# A nanobody against an S1 motif domain-containing protein

Target, an S1 motif domain-containing protein from Actinomycetes: MSENSSWPQFVAAHAEGGVLDGVVARVLPFGAFVEVAPGIHGLLVTGAAEVPEAGTRLPVRIERIDVERRRFSLVKA

Starting nanobody, numbered sequentially along the chain: QVQLQESGGGLVQPGGSLRLSCAASGFTLNTIFSYWVRQAPEKGLEWVSTIIWINGKIYYADSVKGRFTVSRDNAKNTLYLQMNSLKPEDAAQYYCAKDDGYSDHPGHDYRGQGTQVTVSS

The two are predicted to dock like this:
């Protein structure tokens, strides 16, 4: 059994909701991928004018999770 | 090997329409998002629109909102940009980009060679 996979642990922990401590990992023209746990990134859409720089720390909340496809979107908290 | 190929550019008069296509090969339409950007000779890269798989939302830059529409055909692995009511300011090289989902390679999007849109009176 593999307890080292971070995705199932992330999904289980997220069942309670709340604010996550995010770090911008990859900048996009319309937002960013934000790392919220080791190896776990969510998509933050900001629009072109509010794109954060890589390495920026910011509070986020999960907007929607697709567990099956291992994807989720974020909003600023 | 991942490839994107934009097509459908050309010369139109102001007020005209064009439909751009972005065909993808080497990965599937299970991407987190796809987007269009454009570049005019005097300007840097300008974001145009994004479609996001996970929430089904489509976002547009204010400068094109109401005139441009993004769509896609999963069976053809192709993204489209319908451009109506074209203005001289829309003239640019248009590029599509796609992300390959939860890839382990950091910070890479895939973008084609682009297709030229020219709007002249």
């Amino acid at each position: 059994m593999s307890e080292n996979s971070s995705w199932p642990q992330f999904v289980a922990a997220h069942a309670e909701g709340g604010v996550l401590d995010g770090v911008v990992a990859r900048v996009l023209p319309f937002g960013a991928f934000v790392e919220v746990a080791p190896g776990i990134h969510g998509l933050l859409v900001t629009g072109a004018a509010e794109v954060p720089e890589a390495g920026t720390r910011l509070p986020v909340r999960i907007e929607r999770i697709d567990v099956e496809r291992r994807r989720f979107s974020l909003v600023k908290a | 090997q991942v490839q994107l190929q934009e097509s459908g550019g050309g010369l139109v008069q102001p007020g005209g329409s064009l439909r751009l296509s972005c065909a993808a090969s080497g990965f599937t339409l299970n991407t987190i998002f796809s987007y269009w950007v454009r570049q005019a000779p005097e300007k840097g890269l300008e974001w145009v629109s994004t479609i996001i798989w996970i929430n089904g939302k489509i976002y547009y830059a204010d400068s094109v909102k109401g005139r441009f529409t993004v769509s896609r055909d999963n069976a053809k692995n192709t993204l489209y940009l319908q451009m109506n009511s074209l203005k001289p300011e829309d003239a640019a090289q248009y590029y599509c980009a796609k992300d390959d989902g939860y890839s382990d390679h950091p910070g890479h999007d895939y973008r084609g060679q682009g297709t030229q849109v020219t709007v002249s009176s």

Every structure and effect reported here came from computational prediction, not measurement.

## Trial 1: I32D/F33W/Y102D

Binder I32 touched target F33 and R71, binder F33 lay against target L28, F30, F33 and L43, and binder Y102 touched R71. The variant and the parent sequence were predicted to bind about equally, so the parent stayed. D32 formed a salt bridge with R71, W33 traded L28 and F30 for R71, and D102 made little contact. Gains and losses may have cancelled.

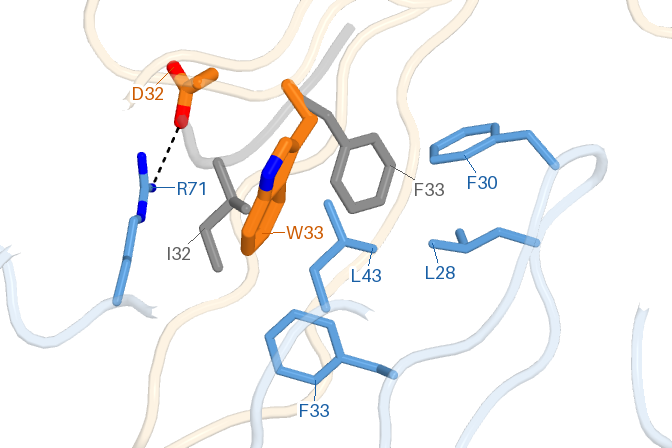
F33W and I32D (old side chains gray, new orange) beside target L28, F30, F33, L43 and R71 (blue). In every panel, a dashed line is a polar contact in that particular model; the text goes by what most predictions agree on, which may be fewer bonds.

## Trial 2: I32V/F33Y/D99E

Besides the same two CDR1 positions, this trial changed D99 in CDR3, which paired with target R26 and touched target F33. Predicted affinity was roughly preserved, and the changes were dropped. V32 only grazed R71, Y33 kept just target L43, and E99 lost the salt bridge. New R71 contacts from binder W53 and D100 perhaps compensated.

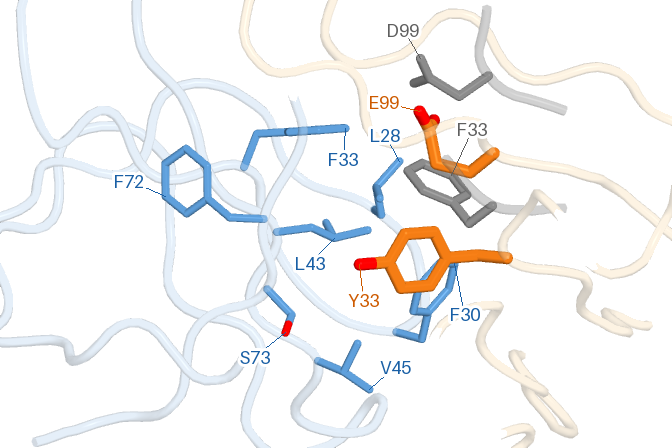
F33Y and D99E near target L28, F30, F33 and L43.

## Trial 3: F33S/P106N/G107D

Binder F33 covered the target's hydrophobic patch, while P106 and G107 in CDR3 skimmed target R26. The modelled complex became far less stable, and the parent sequence stayed. No reliable pose emerged. A small polar serine plausibly suited the patch poorly, though no change was isolated.

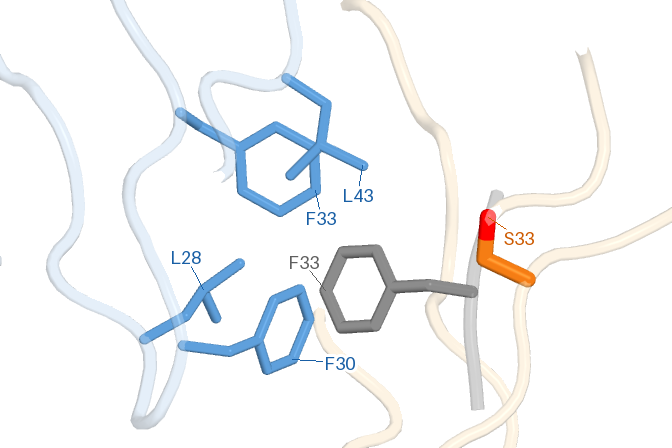
F33S at target L28, F30, F33 and L43.

## Trial 4: F33V/Y102L/G107Y

Binder F33 sat on that patch, Y102 against target R71, and G107 at the fringe. These changes lowered predicted affinity and were discarded. The variant could not be placed with confidence, so contacts offered no explanation.

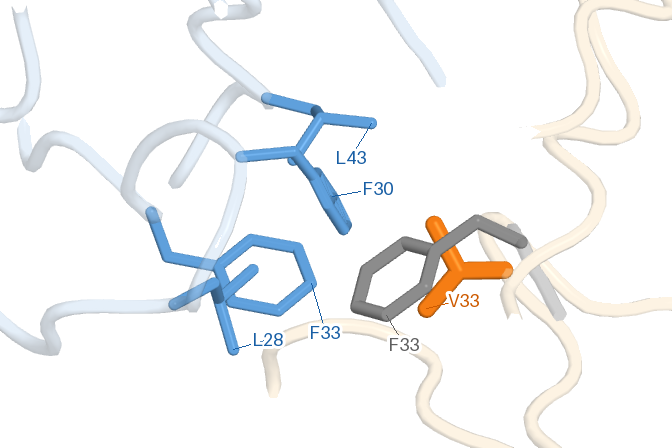
F33V at target L28, F30, F33 and L43.

## Trial 5: F33Y/S103A

Binder F33 touched all four patch residues, whereas S103 in CDR3 had no stable contact. The variant ended up a stronger predicted binder and became the parent sequence. Y33 retained the patch. A103 nestled against target W7 and F72 and formed backbone-to-backbone hydrogen bonds with target H41 and R70, while binder D104 reached target S5 and W7. This CDR3 docking probably outweighed the loss of D99's salt bridge, although neither change was tested alone.

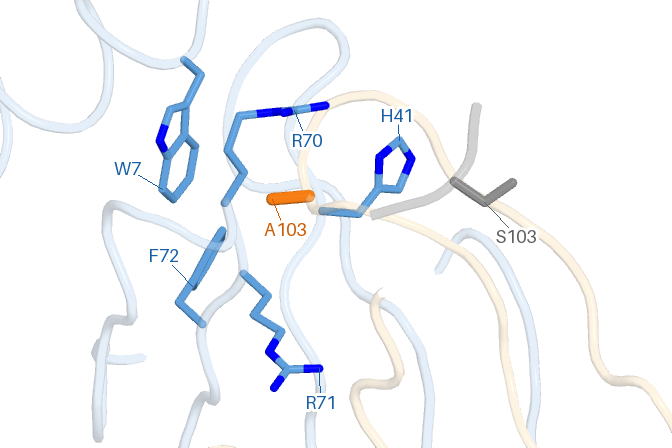
S103A among target W7, H41, R70 and F72, with the old binder laid onto the new pose.

## Trial 6: Y33A/A103G

Binder Y33 covered the patch, and A103 held CDR3 against target W7 and F72. The variant was a roughly equivalent binder in the prediction and was not adopted. A33 touched only target F30, and G103 lost the docking contacts. The pose shifted, restoring D99's bridge to target R26, so rearrangement may have made up for the missing ring.

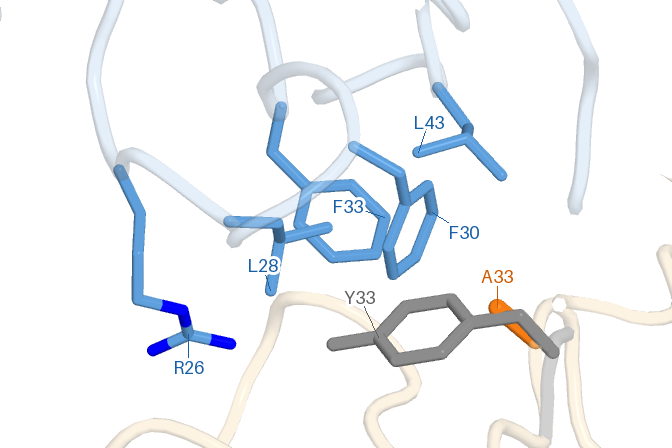
Y33A beside target R26, L28, F30, F33 and L43.

## Trial 7: Y35D/A103Q

Binder Y35 in CDR1 rested on target P29 and F30, and A103 on target W7 and F72. The variant was predicted to bind far more weakly and was rejected. No dependable pose resulted. Either a charge against nonpolar rings or crowding by glutamine could have been responsible.

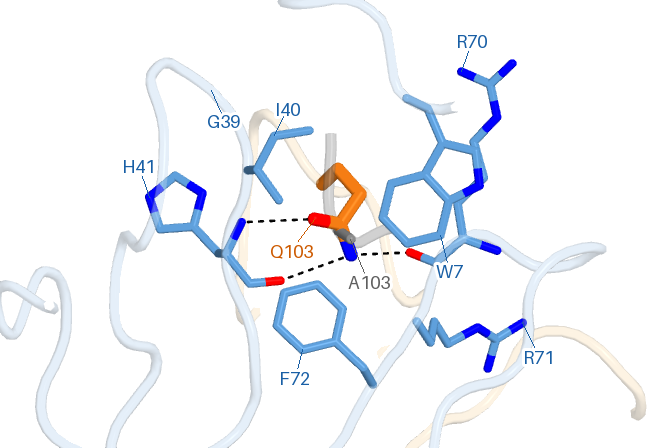
A103Q among target W7, H41, R70 and F72.

## Trial 8: Y35F/Y59E/Y102D

Binder Y35 touched target P29 and F30, Y59 in CDR2 touched target V45, and Y102 touched target R70. Computed affinity slipped, so the parent sequence stayed. F35 kept both partners, E59 nearly lost V45, and D102 moved to target R71. Binder I32 also left target F33 and L43, suggesting that reduced hydrophobic packing contributed.

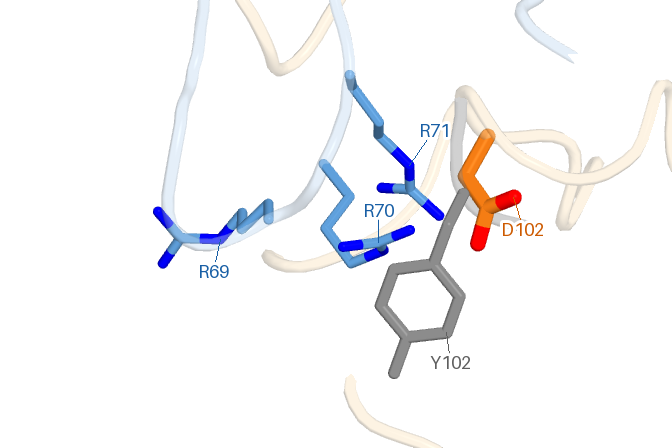
Y102D beside target R69, R70 and R71.

## Trial 9: N55D/Y102F/G107R

Binder N55 in CDR2 hydrogen-bonded to target E63, Y102 lay on target R70, and G107 skimmed target R26. The complex was predicted to be less stable, and the changes were dropped. In a shifted pose, D55 paired with target R64, F102 met target R26 and R71, and R107 made little contact. Repulsion between D55 and E63 was one possible cause, and I32 again lost hydrophobic contacts.

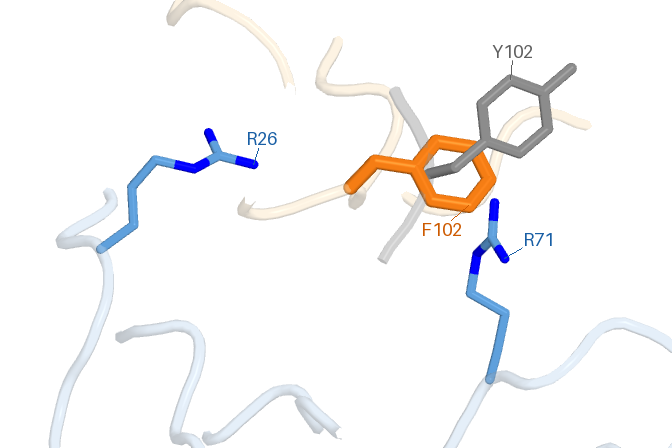
Y102F near target R26 and R71, with the old binder laid onto the new pose.

## Trial 10: Y33S/D99Y

Binder Y33 spanned the patch, while D99 only brushed target F33. Relative to the parent sequence, the pair lowered predicted affinity and was discarded. S33 scarcely reached target L43, while Y99 lay against target R26, L28 and F33. A ring supplied from CDR3 apparently did not replace the packing lost at binder positions 32 and 33.

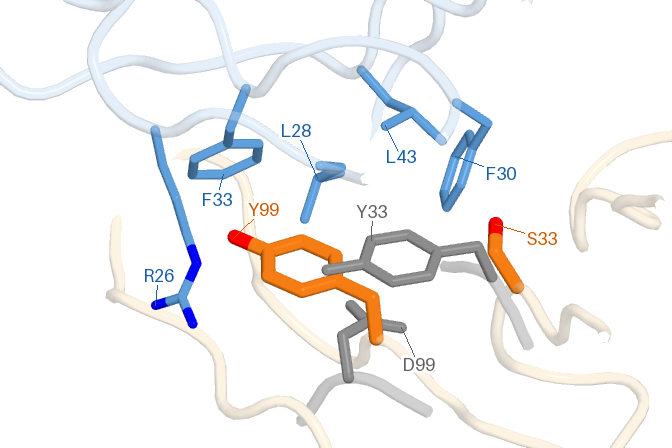
Y33S and D99Y around target R26, L28, F30, F33 and L43.

## Trial 11: N30D

Binder N30 in CDR1 hydrogen-bonded to target R71 and the backbone of target R69. The swap gave a weaker predicted binder and was not kept. D30 formed a salt bridge with R69 and a backbone hydrogen bond to R71, but the bond to the R69 backbone disappeared, as did binder D104's bond to target S5. The amide, a hydrogen-bond donor, may have fitted better than a complementary charge.

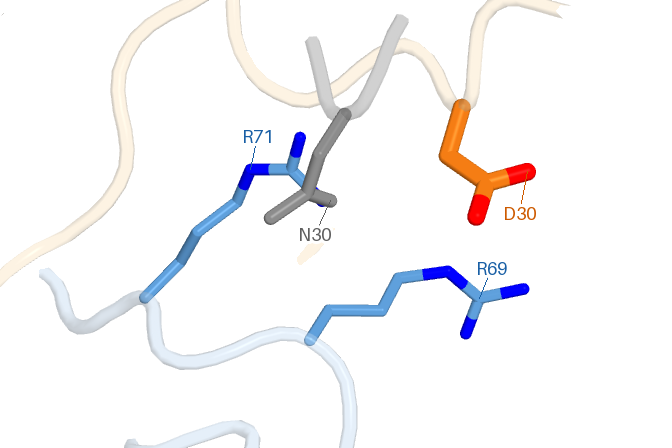
N30D beside target R69 and R71.

## Trial 12: Y102R

Binder Y102 rested against target R70. With arginine installed, the design was predicted to be a superior binder and became the parent sequence. R102 still lay against R70, bringing like charges together. Binder N30 exchanged its hydrogen bond to target R69 for a backbone one to R71, and D104 left target S5 and W7. Arginines can stack, but the contacts did not clearly explain the gain.

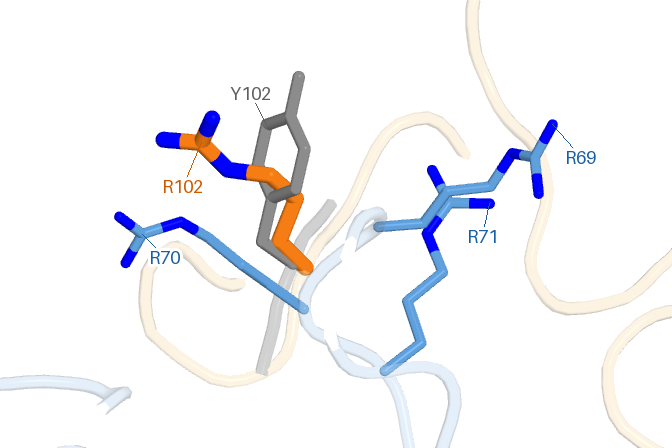
Y102R beside target R69, R70 and R71.

## Trial 13: I32L

Binder I32 touched target F33, L43 and R71. The variant was predicted to bind more weakly and was set aside. L32 kept the same partners, while binder I54 traded R71 for target I65 and D66. These small differences left the loss unexplained.

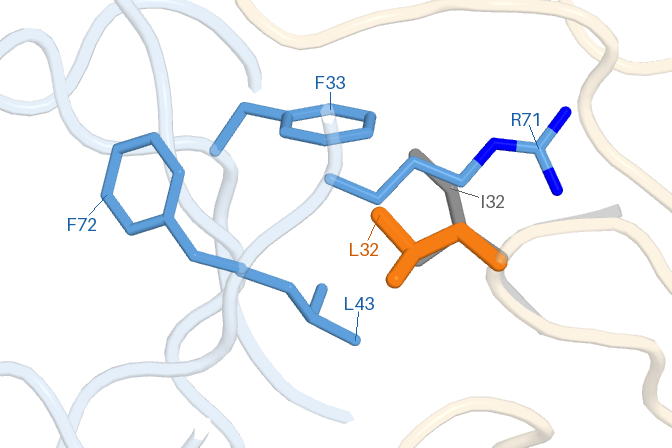
I32L among target F33, L43, R71 and F72.

## Trial 14: N55V/D99N

Binder N55 hydrogen-bonded to target E63, and D99 had no consistent partner. Modelled affinity fell, and the parent sequence stayed. V55 touched target E63 and R64 without a hydrogen bond, while N99 hardly engaged. The missing bond was a likely cause, though this pair could not establish it.

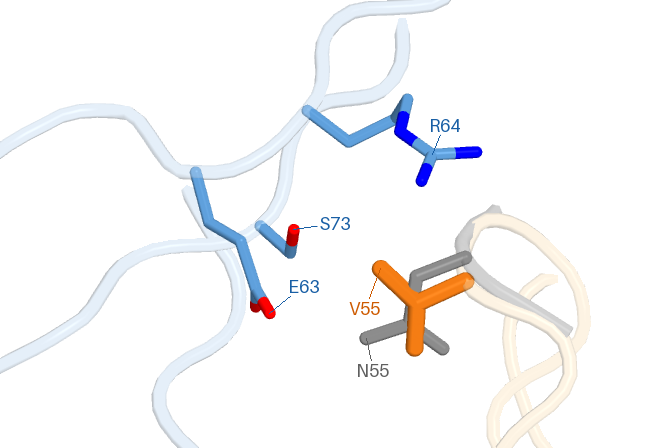
N55V beside target E63, R64 and S73.

## Trial 15: K57R/H108W

Binder K57 in CDR2 formed a salt bridge with target E63, and H108 in CDR3 grazed target R26. The predicted complex was far less stable, and both changes were rejected. The pose was too uncertain to show why. Arginine conserved the charge, so its shape or tryptophan's bulk may have interfered.

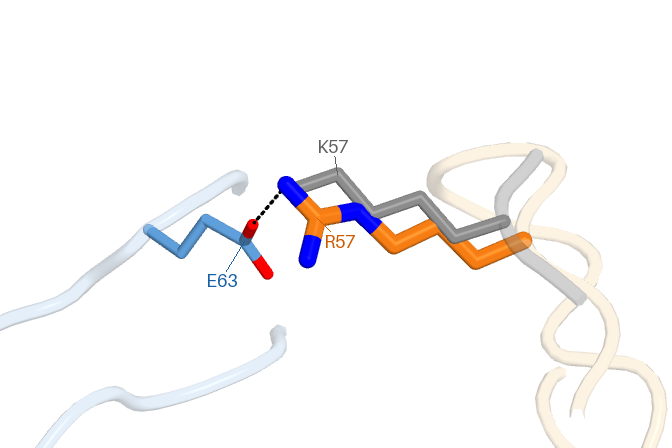
K57R beside target E63.

## Trial 16: N55V

Binder N55, the hydrogen-bond partner of target E63, was now changed alone. This lowered predicted affinity and was not retained. V55 merely touched E63, and binder N30 lost its backbone bond to target R71. Together with trials 9 and 14, this suggested that E63 favored a side-chain donor here, which neither valine nor aspartate supplies.

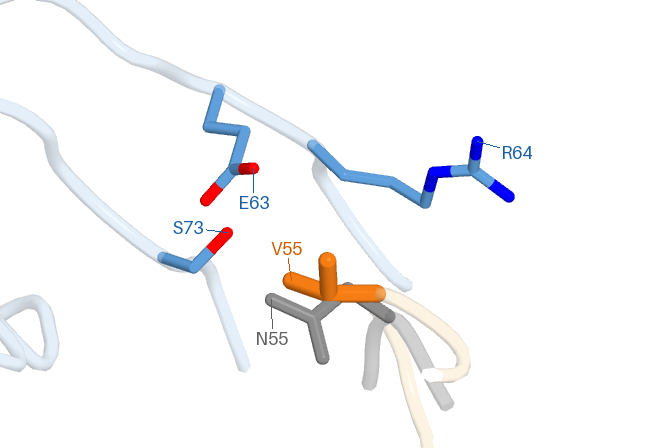
N55V near target E63, R64 and S73.

## Trial 17: I32L/I52V/D104T

Binder I32 touched target F33, L43 and R71, I52 in CDR2 touched target L43 and V45, and D104 paired with target R70. The variant emerged as a stronger predicted binder and was kept. L32 held the same partners, V52 retained only L43, and T104 made little contact. Binder D99 gained a salt bridge to R71, while R102 left R70. Better charge pairing may have helped. Since I32L alone had hurt, the gain seemed to depend on one or both accompanying changes.

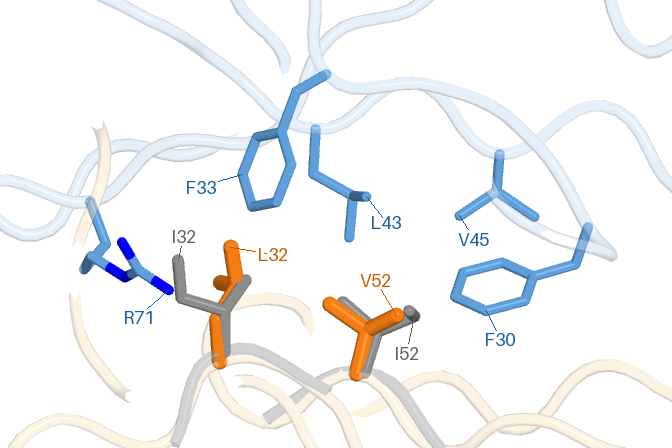
I32L and I52V among target F30, F33, L43, V45 and R71.

## Final design

The best design carried I32L/F33Y/I52V/Y102R/S103A/D104T, from trials 5, 12 and 17. It was predicted to bind far better than the start, with a confidently modelled interface.

Final sequence: QVQLQESGGGLVQPGGSLRLSCAASGFTLNTLYSYWVRQAPEKGLEWVSTIVWINGKIYYADSVKGRFTVSRDNAKNTLYLQMNSLKPEDAAQYYCAKDDGRATHPGHDYRGQGTQVTVSS

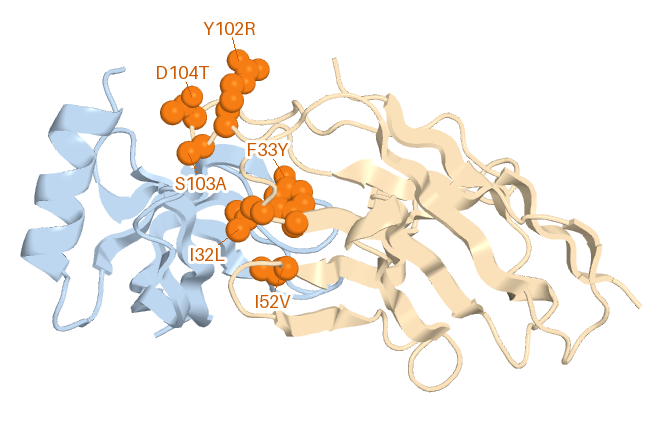
The final complex, with the target pale blue, the binder pale orange and changed side chains as orange spheres.

## What the predictions favored

The predictions favored hydrophobic cover over target L28, P29, F30, F33, L43 and V45. Binder aromatics Y33, Y35, W47 and Y59 supplied most of it, with aliphatic L32, V37 and V52. Variants with serine or valine at 33, or acids at 35 or 59, fared worse, always alongside other changes. Alanine at 33 was tolerated in a shifted pose.

Around this patch, the predictions favored a hydrogen-bond donor at binder 55 and lysine at 57 facing target E63, although K57 was never changed alone. Binder N30 and I54 lay against target arginines, while acidic D99 and D109 paired with target R71 and R26, respectively. In CDR3, arginine at 102 helped and small alanine at 103 accompanied a gain, though neither remained a clear final contact.

The predictions argued against adding acids merely because target arginines were near. Aspartates at binder 30 and 55 both made salt bridges, yet those variants fared worse than their parents, which kept neutral, hydrogen-bonding asparagines.